# Changing a nanobody against aspartate 1-decarboxylase

The target is bacterial aspartate 1-decarboxylase, the enzyme that converts aspartate to beta-alanine. The site spans strands near its C-terminus, a neighbouring helix and adjoining loops.

Target sequence: MLRQFLMAKIHGGTVTRCDLNYEGSCGLGEELLQASGIRPLEKVLVLNVSTGNRLETYAIRSATRGEIALNGAAARYASPGDKVIIIAFAILSDSEIATHRARILILNDRNQIKSAKLQRVSAR

Starting nanobody: QVQLVESGGGSVQAGGSLRLSCAASGQTGDVVVVGWFRQAPGKEREGVAALLLLNSGPYYADSVKGRFTVSLDNAKNTVYLQMNSLKPEDTALYYCAAAEEMIEERVFALDYDYWGQGTQVTVSA

A model of the two together, with the target as the first chain:
């Protein structure tokens, strides 16, 4: 049986750029990709805390440190300065659940990693 | 629970080198940071080096930058502290510590969850 679980949550991100003329994507700086384990082209959910909007898109690598960009059609869901939560999910077999660790990152106002921890799937 | 065991301490003359090991066992999968600390007789414990396991950029105290290097061997669950160009003021009991939550601006002031018993390093003039 395959089940979907949280893989990574980036909490407290600030949108730095919205580019309507670029391909639809969520641009993330290299340090955010590395720490979250999110890979380019991976599906992400972007929750806009400022507006209540949410969208599904894919991640791309941004060369700009601290960038969280919403590009193409995704740019209509946010303005620079909006606060977002970026979430990725993993699809796990039953044998993978016990060793799974979700990566929980909290950012400061400059999109630097303020804190990090790993969270297990709890046994009930 | 995580158990940490330091080794590699000893006596060396100034200018020499030592490599400390911190072997981890138990439920190490939740650890996100490993730090090295030291305490000289009559002094407060101080941070020396830290390795952030999710974002692999190490941190060093100013007094050891350029002389000490922290590294990880994932296969052995072991963190190393390579200490070069040792000075008498490096004489201390060296501790390895691990935490399940990292707060970047306080990496050496963090309340670490697990501590080793320490290994003595003595540097003679």
């Amino acid at each position: 049986m395959l089940r979907q679980f949280l893989m990574a949550k980036i909490h407290g991100g600030t949108v730095t750029r919205c580019d309507l003329n670029y391909e639809g994507s969520c641009g993330l700086g290299e340090e955010l990709l590395q720490a979250s384990g999110i890979r380019p082209l991976e599906k992400v959910l972007v929750l806009n805390v400022s507006t209540g909007n949410r969208l599904e898109t894919y991640a791309i690598r941004s060369a700009t440190r601290g960038e969280i960009a919403l590009n193409g059609a995704a740019a209509r869901y946010a303005s620079p300065g909006d606060k977002v939560i970026i979430i990725a999910f993993a699809i796990l077999s039953d044998s993978e659940i016990a060793t799974h660790r979700a990566r929980i990152l909290i950012l400061n106002d400059r999109n630097q990693i303020k804190s990090a921890k790993l969270q297990r799937v709890s046994a009930r | 629970q995580v158990q940490l065991v330091e080794s590699g301490g000893g006596s060396v003359q100034a200018g020499g080198s030592l490599r400390l090991s911190c072997a981890a066992s138990g439920q190490t999968g939740d650890v996100v940071v490993v730090g090295w600390f030291r305490q000289a007789p009559g002094k407060e414990r101080e941070g020396v080096a830290a390795l952030l396991l999710l974002n692999s950029g190490p941190y060093y105290a100013d007094s050891v930058k350029g002389r000490f290097t922290v590294s990880l061997d994932n296969a052995k669950n072991t963190v190393y502290l390579q200490m070069n160009s040792l000075k008498p003021e490096d004489t201390a009991l060296y501790y390895c510590a691990a935490a399940e939550e990292m707060i970047e601006e306080r990496v050496f002031a963090l309340d670490y969850d697990y501590w080793g018993q320490g290994t003595q390093v003595t540097v003679s003039a």

None of these binders has been made or assayed, so all structures and outcomes are computed. Residues are numbered sequentially along each chain, without an antibody numbering scheme. Each round changes the incumbent, the best binder so far.

## Round 1

Problem: With arginine in place of Gly57, is the binder predicted to lose affinity?

Solution: No, it gains a great deal of predicted affinity and becomes the incumbent. The CDR2 glycine has no lasting contact, whereas arginine forms a salt bridge with target Glu31, despite the like charge of target Arg65 nearby. Binder Leu52 also settles against target Ile113, and binder Asn55 gains a hydrogen bond to the Glu31 backbone, so the benefit may be spread across the loop.

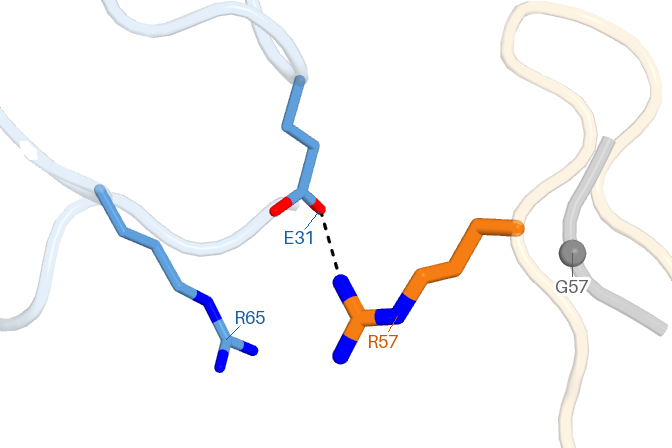
Arginine (orange) in place of Gly57 (gray), with target Glu31 and Arg65 in blue. Dashes in these pictures mark polar contacts in a single prediction; some don't hold up in repeat predictions, and the text doesn't count them.

## Round 2

Problem: Up, down or flat: how does arginine in place of Asn55 affect predicted binding?

Solution: Down, so the incumbent stays. This CDR2 asparagine touches target Gln34 and Ala35 and hydrogen-bonds to the Glu31 backbone. Arginine makes a salt bridge with Glu31 but gives up that hydrogen bond and the Gln34 contact, apparently a poor trade.

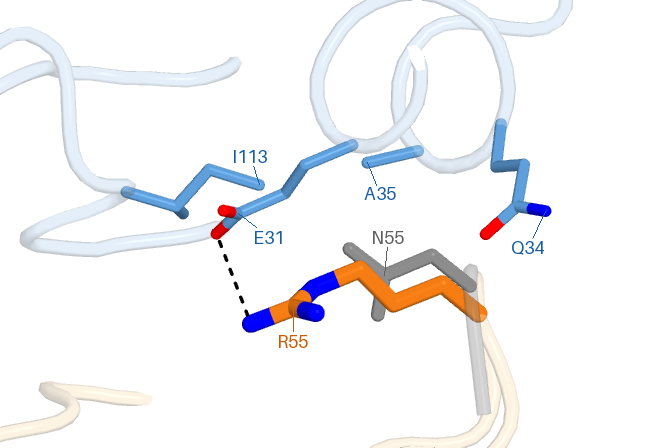
Arginine in place of Asn55, with target Glu31, Gln34 and Ala35.

## Round 3

Problem: What is the verdict on tryptophan in place of Val32: tighter, looser or the same modelled binding?

Solution: Much looser, and the change is dropped. Valine, in CDR1, rests against target Lys117 and Leu118. Tryptophan instead meets target Ala35, Leu105 and Ala116, and the binder shifts. Some new contacts form, but binder Asp30 loses its salt bridge to target Arg120, and binder Leu52 leaves target Ile113. The ring is probably too bulky here.

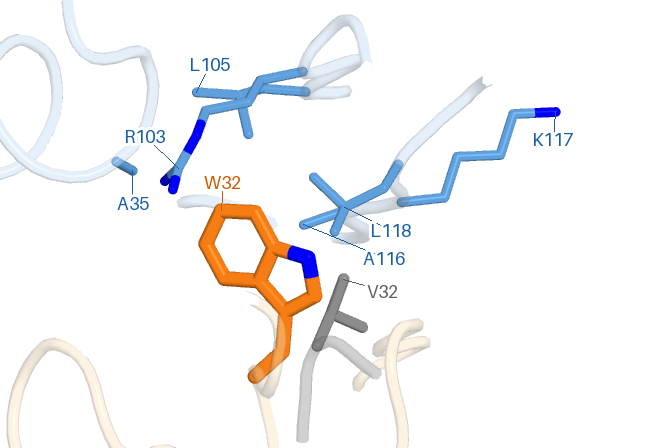
Tryptophan in place of Val32, with target Ala35, Leu105, Ala116, Lys117 and Leu118.

## Round 4

Problem: Does isoleucine in place of Leu52 cost predicted affinity?

Solution: Yes, and leucine stays. Its contact with target Ile113 disappears, as does the hydrogen bond from binder Asn55. The two side chains are equal in size, which suggests that the position of the branch matters in this part of CDR2.

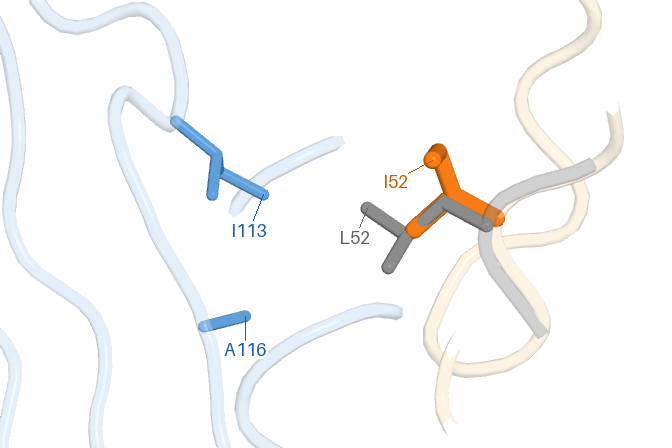
Isoleucine in place of Leu52, with target Ile113 and Ala116.

## Round 5

Problem: Does computed binding go up, go down or stay flat with aspartate in place of Glu101?

Solution: Down, and the incumbent holds. The CDR3 glutamate lies against target Lys117, while aspartate only grazes that residue and Ala116. The charge is unchanged, so shorter reach is the likely cause.

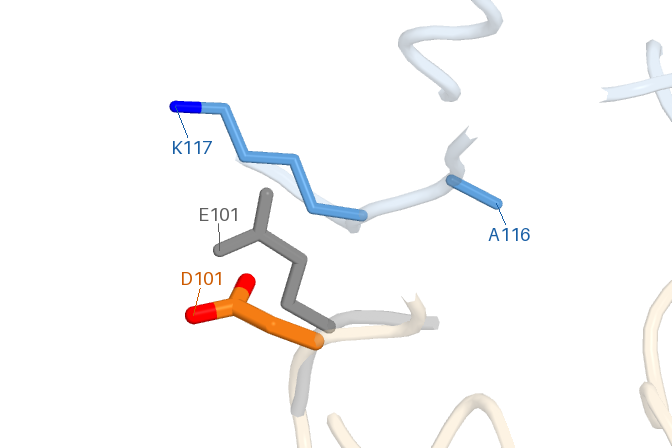
Aspartate in place of Glu101, with target Ala116 and Lys117.

## Round 6

Problem: Tighter, looser or the same: what binding is expected with proline in place of Leu54?

Solution: Far looser, so leucine is kept. It sits in CDR2 against target Ala35 and Arg103. The proline variant cannot be placed reliably on the target, leaving its contacts unknown. Proline may distort the loop as well as remove leucine's packing.

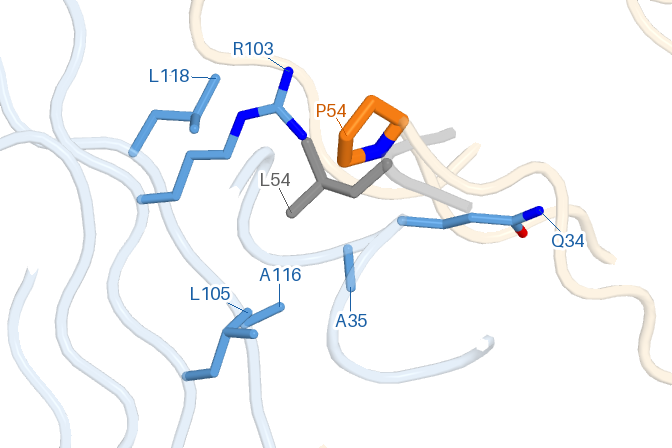
Proline in place of Leu54, with the variant overlaid on the earlier pose beside target Ala35 and Arg103.

## Round 7

Problem: Does the variant with phenylalanine in place of Ile103 lose predicted affinity?

Solution: No, it gains, and becomes the incumbent. The CDR3 isoleucine only brushes target Lys114 and Ser115. Phenylalanine makes a steady contact with Ser115, perhaps because its flat ring reaches further.

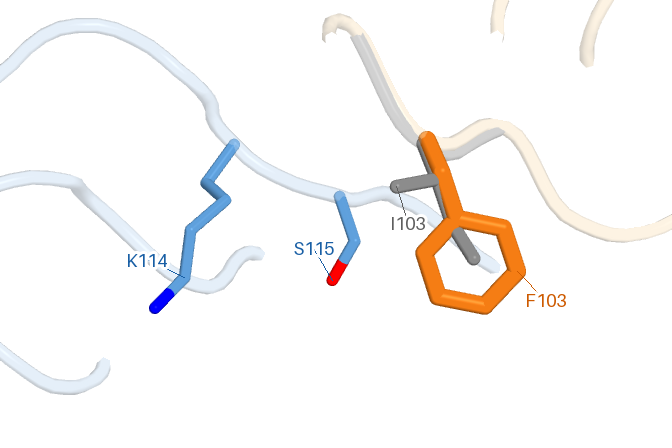
Phenylalanine in place of Ile103, with target Lys114 and Ser115.

## Round 8

Problem: Up, down or flat: where does glycine in place of Leu54 take modelled binding?

Solution: Sharply down, and the change is discarded. Without a side chain, the contacts with target Ala35 and Arg103 vanish, and binder Asn55 loses its hydrogen bond. Together with the proline result, this suggests that leucine anchors CDR2.

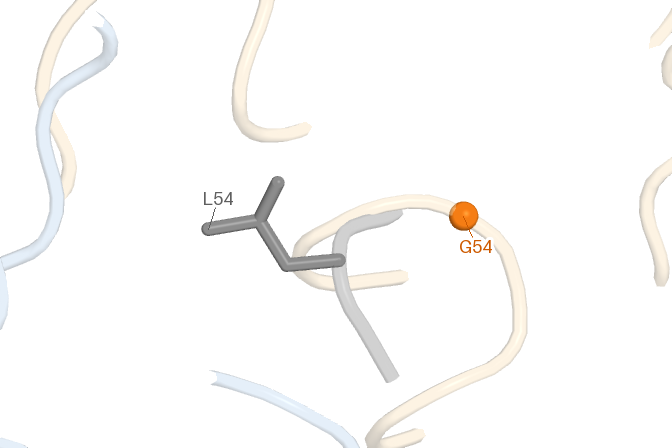
Glycine in place of Leu54, with the old binder overlaid on the new pose and no target residue near enough to draw.

## Round 9

Problem: With serine in place of Leu52 and asparagine in place of Arg57, is predicted binding tighter, looser or the same?

Solution: Much looser, and neither change is kept. Small, polar serine loses the contact with target Ile113, and the hydrogen bond from binder Asn55 goes too. Asn57 has no stable contact, but neither does Arg57 in this incumbent's model, so its salt bridge is not a constant feature. The loss cannot be assigned to either change alone.

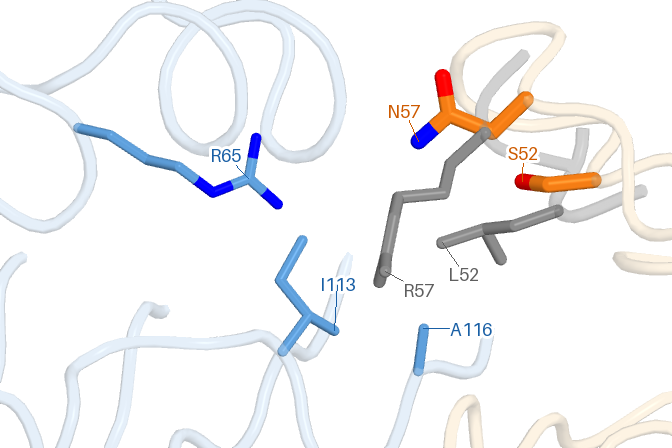
Serine in place of Leu52 and asparagine in place of Arg57, with target Arg65, Ile113 and Ala116.

## Round 10

Problem: Is affinity expected to fall with serine in place of Phe103?

Solution: No, predicted affinity is roughly preserved, and the incumbent keeps phenylalanine. Serine only skims target Lys114 and Ser115, much as isoleucine does. The contacts do not explain why losing the ring's packing on Ser115 costs so little.

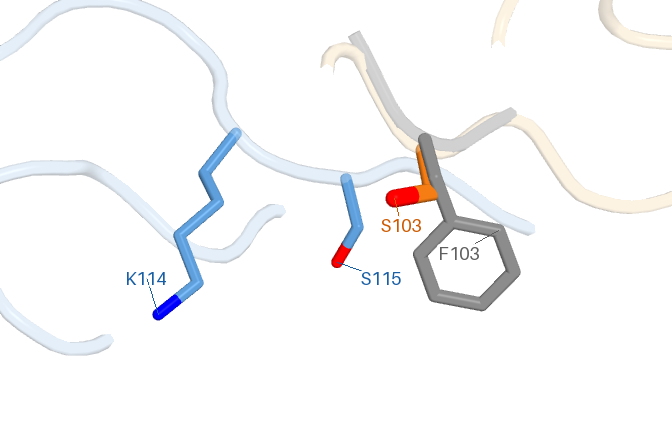
Serine in place of Phe103, with target Lys114 and Ser115.

## Round 11

Problem: Up, down or flat: how do phenylalanine in place of Met102 and leucine in place of Glu104 affect computed binding?

Solution: Up, and both CDR3 changes enter the incumbent. Position 102 keeps its backbone hydrogen bond with target Ala116, and the ring adds packing against target Ile113, Ser115 and Ala116. Leucine, like glutamate, touches target Lys114 and pairs with its backbone. The added packing is a plausible cause, but this round does not separate the two changes.

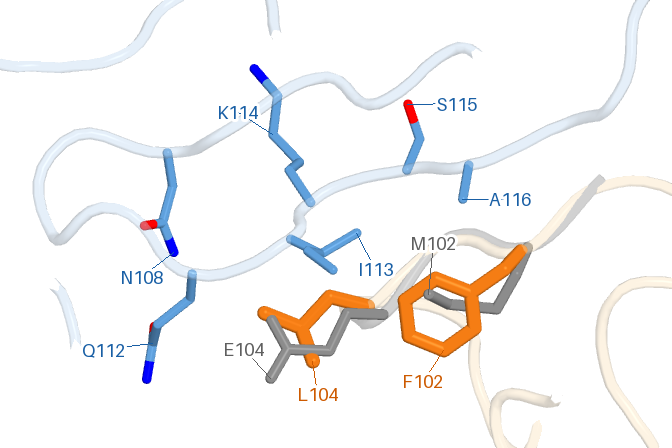
Phenylalanine in place of Met102 and leucine in place of Glu104, with target Ile113, Lys114, Ser115 and Ala116.

## Round 12

Problem: What is the verdict on leucine in place of Phe102: tighter, looser or the same predicted binding?

Solution: Far looser, so phenylalanine remains. The backbone bond to target Ala116 survives, but the packing along target Ile113, Ser115 and Ala116 is lost, and binder Asp30 no longer rests against target Arg101. Being hydrophobic seems insufficient here without the ring's broad surface.

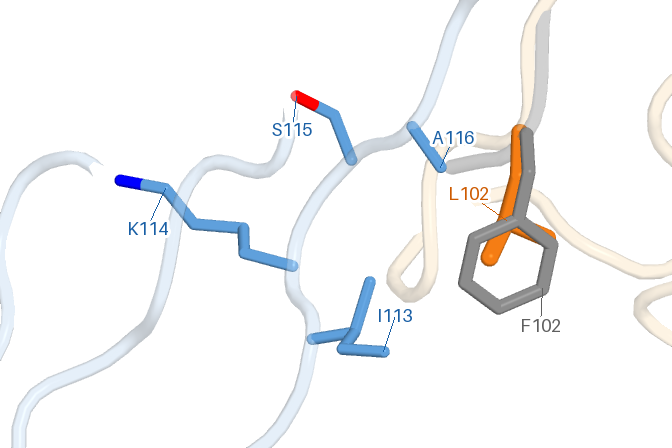
Leucine in place of Phe102, with target Ile113, Ser115 and Ala116.

## Round 13

Problem: With serine in place of Asp30 and asparagine in place of Phe102, does the binder lose modelled affinity?

Solution: Yes, heavily, and the incumbent stands. Asp30, in CDR1, forms salt bridges with target Arg101 and Arg120, which neutral serine cannot replace. Asparagine loses both the ring's packing and the backbone bond to target Ala116. New contacts from binder Leu104 to target Ile113 and Ser115 do not compensate, and each change's share of the loss is unknown.

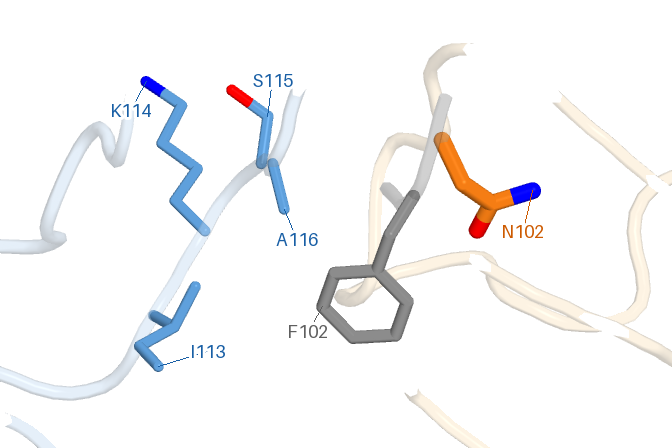
Asparagine in place of Phe102, with target Ile113, Lys114, Ser115 and Ala116.

## Round 14

Problem: On the present incumbent, does tryptophan in place of Val32 send predicted binding up or down, or leave it flat?

Solution: Far down, and valine stays. Tryptophan keeps valine's contacts with target Lys117 and Leu118 and adds Arg103, Leu105 and Ala116. However, binder Asp30 loses its packing against target Arg101, binder Leu54 leaves target Ala35, and binder Asn55 loses its hydrogen bond. Again the large ring appears to make room at its neighbours' expense.

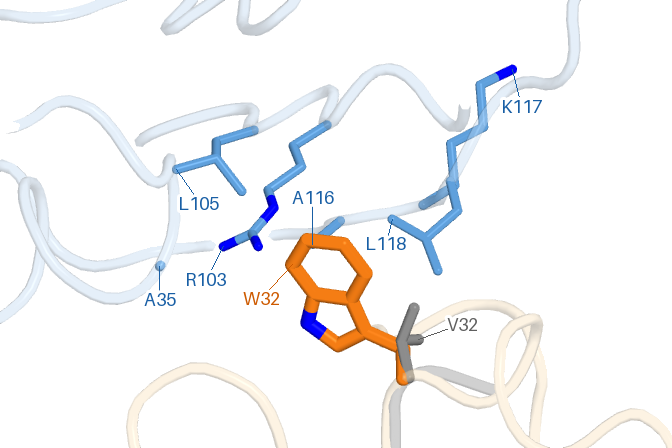
Tryptophan in place of Val32, with target Arg103, Leu105, Ala116, Lys117 and Leu118.

## Round 15

Problem: Tighter, looser or the same: what binding is computed with aspartate in place of Asn55 and isoleucine in place of Leu104?

Solution: Looser, so both changes are dropped. Aspartate still touches target Gln34 and Ala35 but loses the hydrogen bond to the Glu31 backbone, possibly because it lacks asparagine's amide donor. Isoleucine retains leucine's contacts with target Lys114. That points toward position 55, although neither change is tested alone.

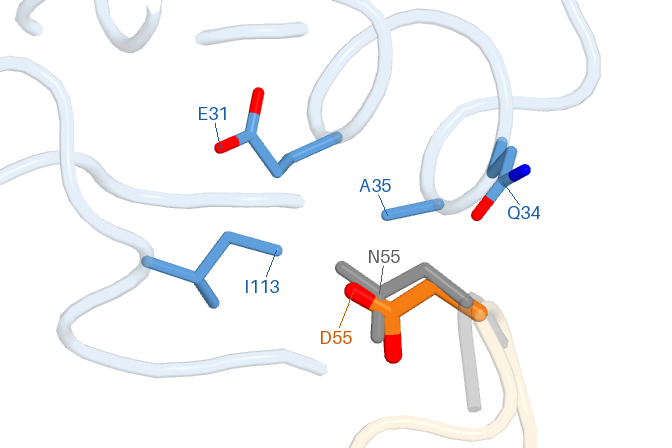
Aspartate in place of Asn55, with target Glu31, Gln34 and Ala35.

## The resulting design

The best design comes from round 11 and is predicted to bind far better than the start. It carries arginine in place of Gly57, phenylalanine in place of both Met102 and Ile103, and leucine in place of Glu104.

Final sequence: QVQLVESGGGSVQAGGSLRLSCAASGQTGDVVVVGWFRQAPGKEREGVAALLLLNSRPYYADSVKGRFTVSLDNAKNTVYLQMNSLKPEDTALYYCAAAEEFFLERVFALDYDYWGQGTQVTVSA

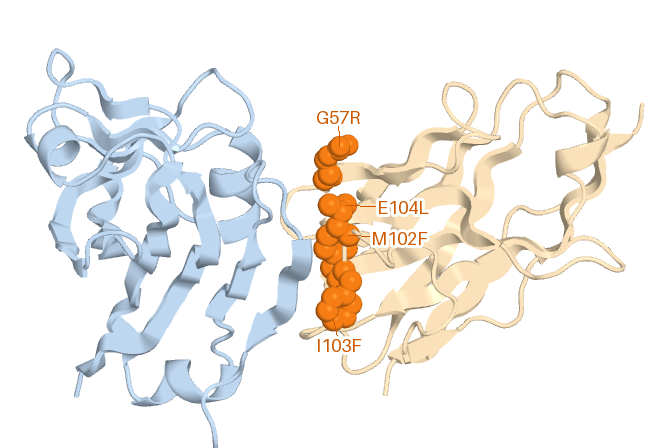
The whole final complex, with the target pale blue, the binder pale orange and the side chains that differ from the start as orange spheres.

## What does this target want from a binder?

The predictions favor a CDR3 whose backbone, at positions 102 and 104, pairs with target Ala116 and Lys114. They prefer an aromatic ring at binder position 102 and glutamate's reach at 101, while 103 accepts phenylalanine or serine.

In CDR2, they favor leucines at 52 and 54 for packing, with asparagine at 55 and arginine at 57 facing target Glu31. In CDR1, compact Val32 fits, and acidic Asp30 complements two target arginines, though its contribution is never isolated.

The changes to avoid, by these predictions, are great bulk at binder position 32, altered branching at 52, glycine or proline at 54, loss of the ring at 102, and probably a charge at 55.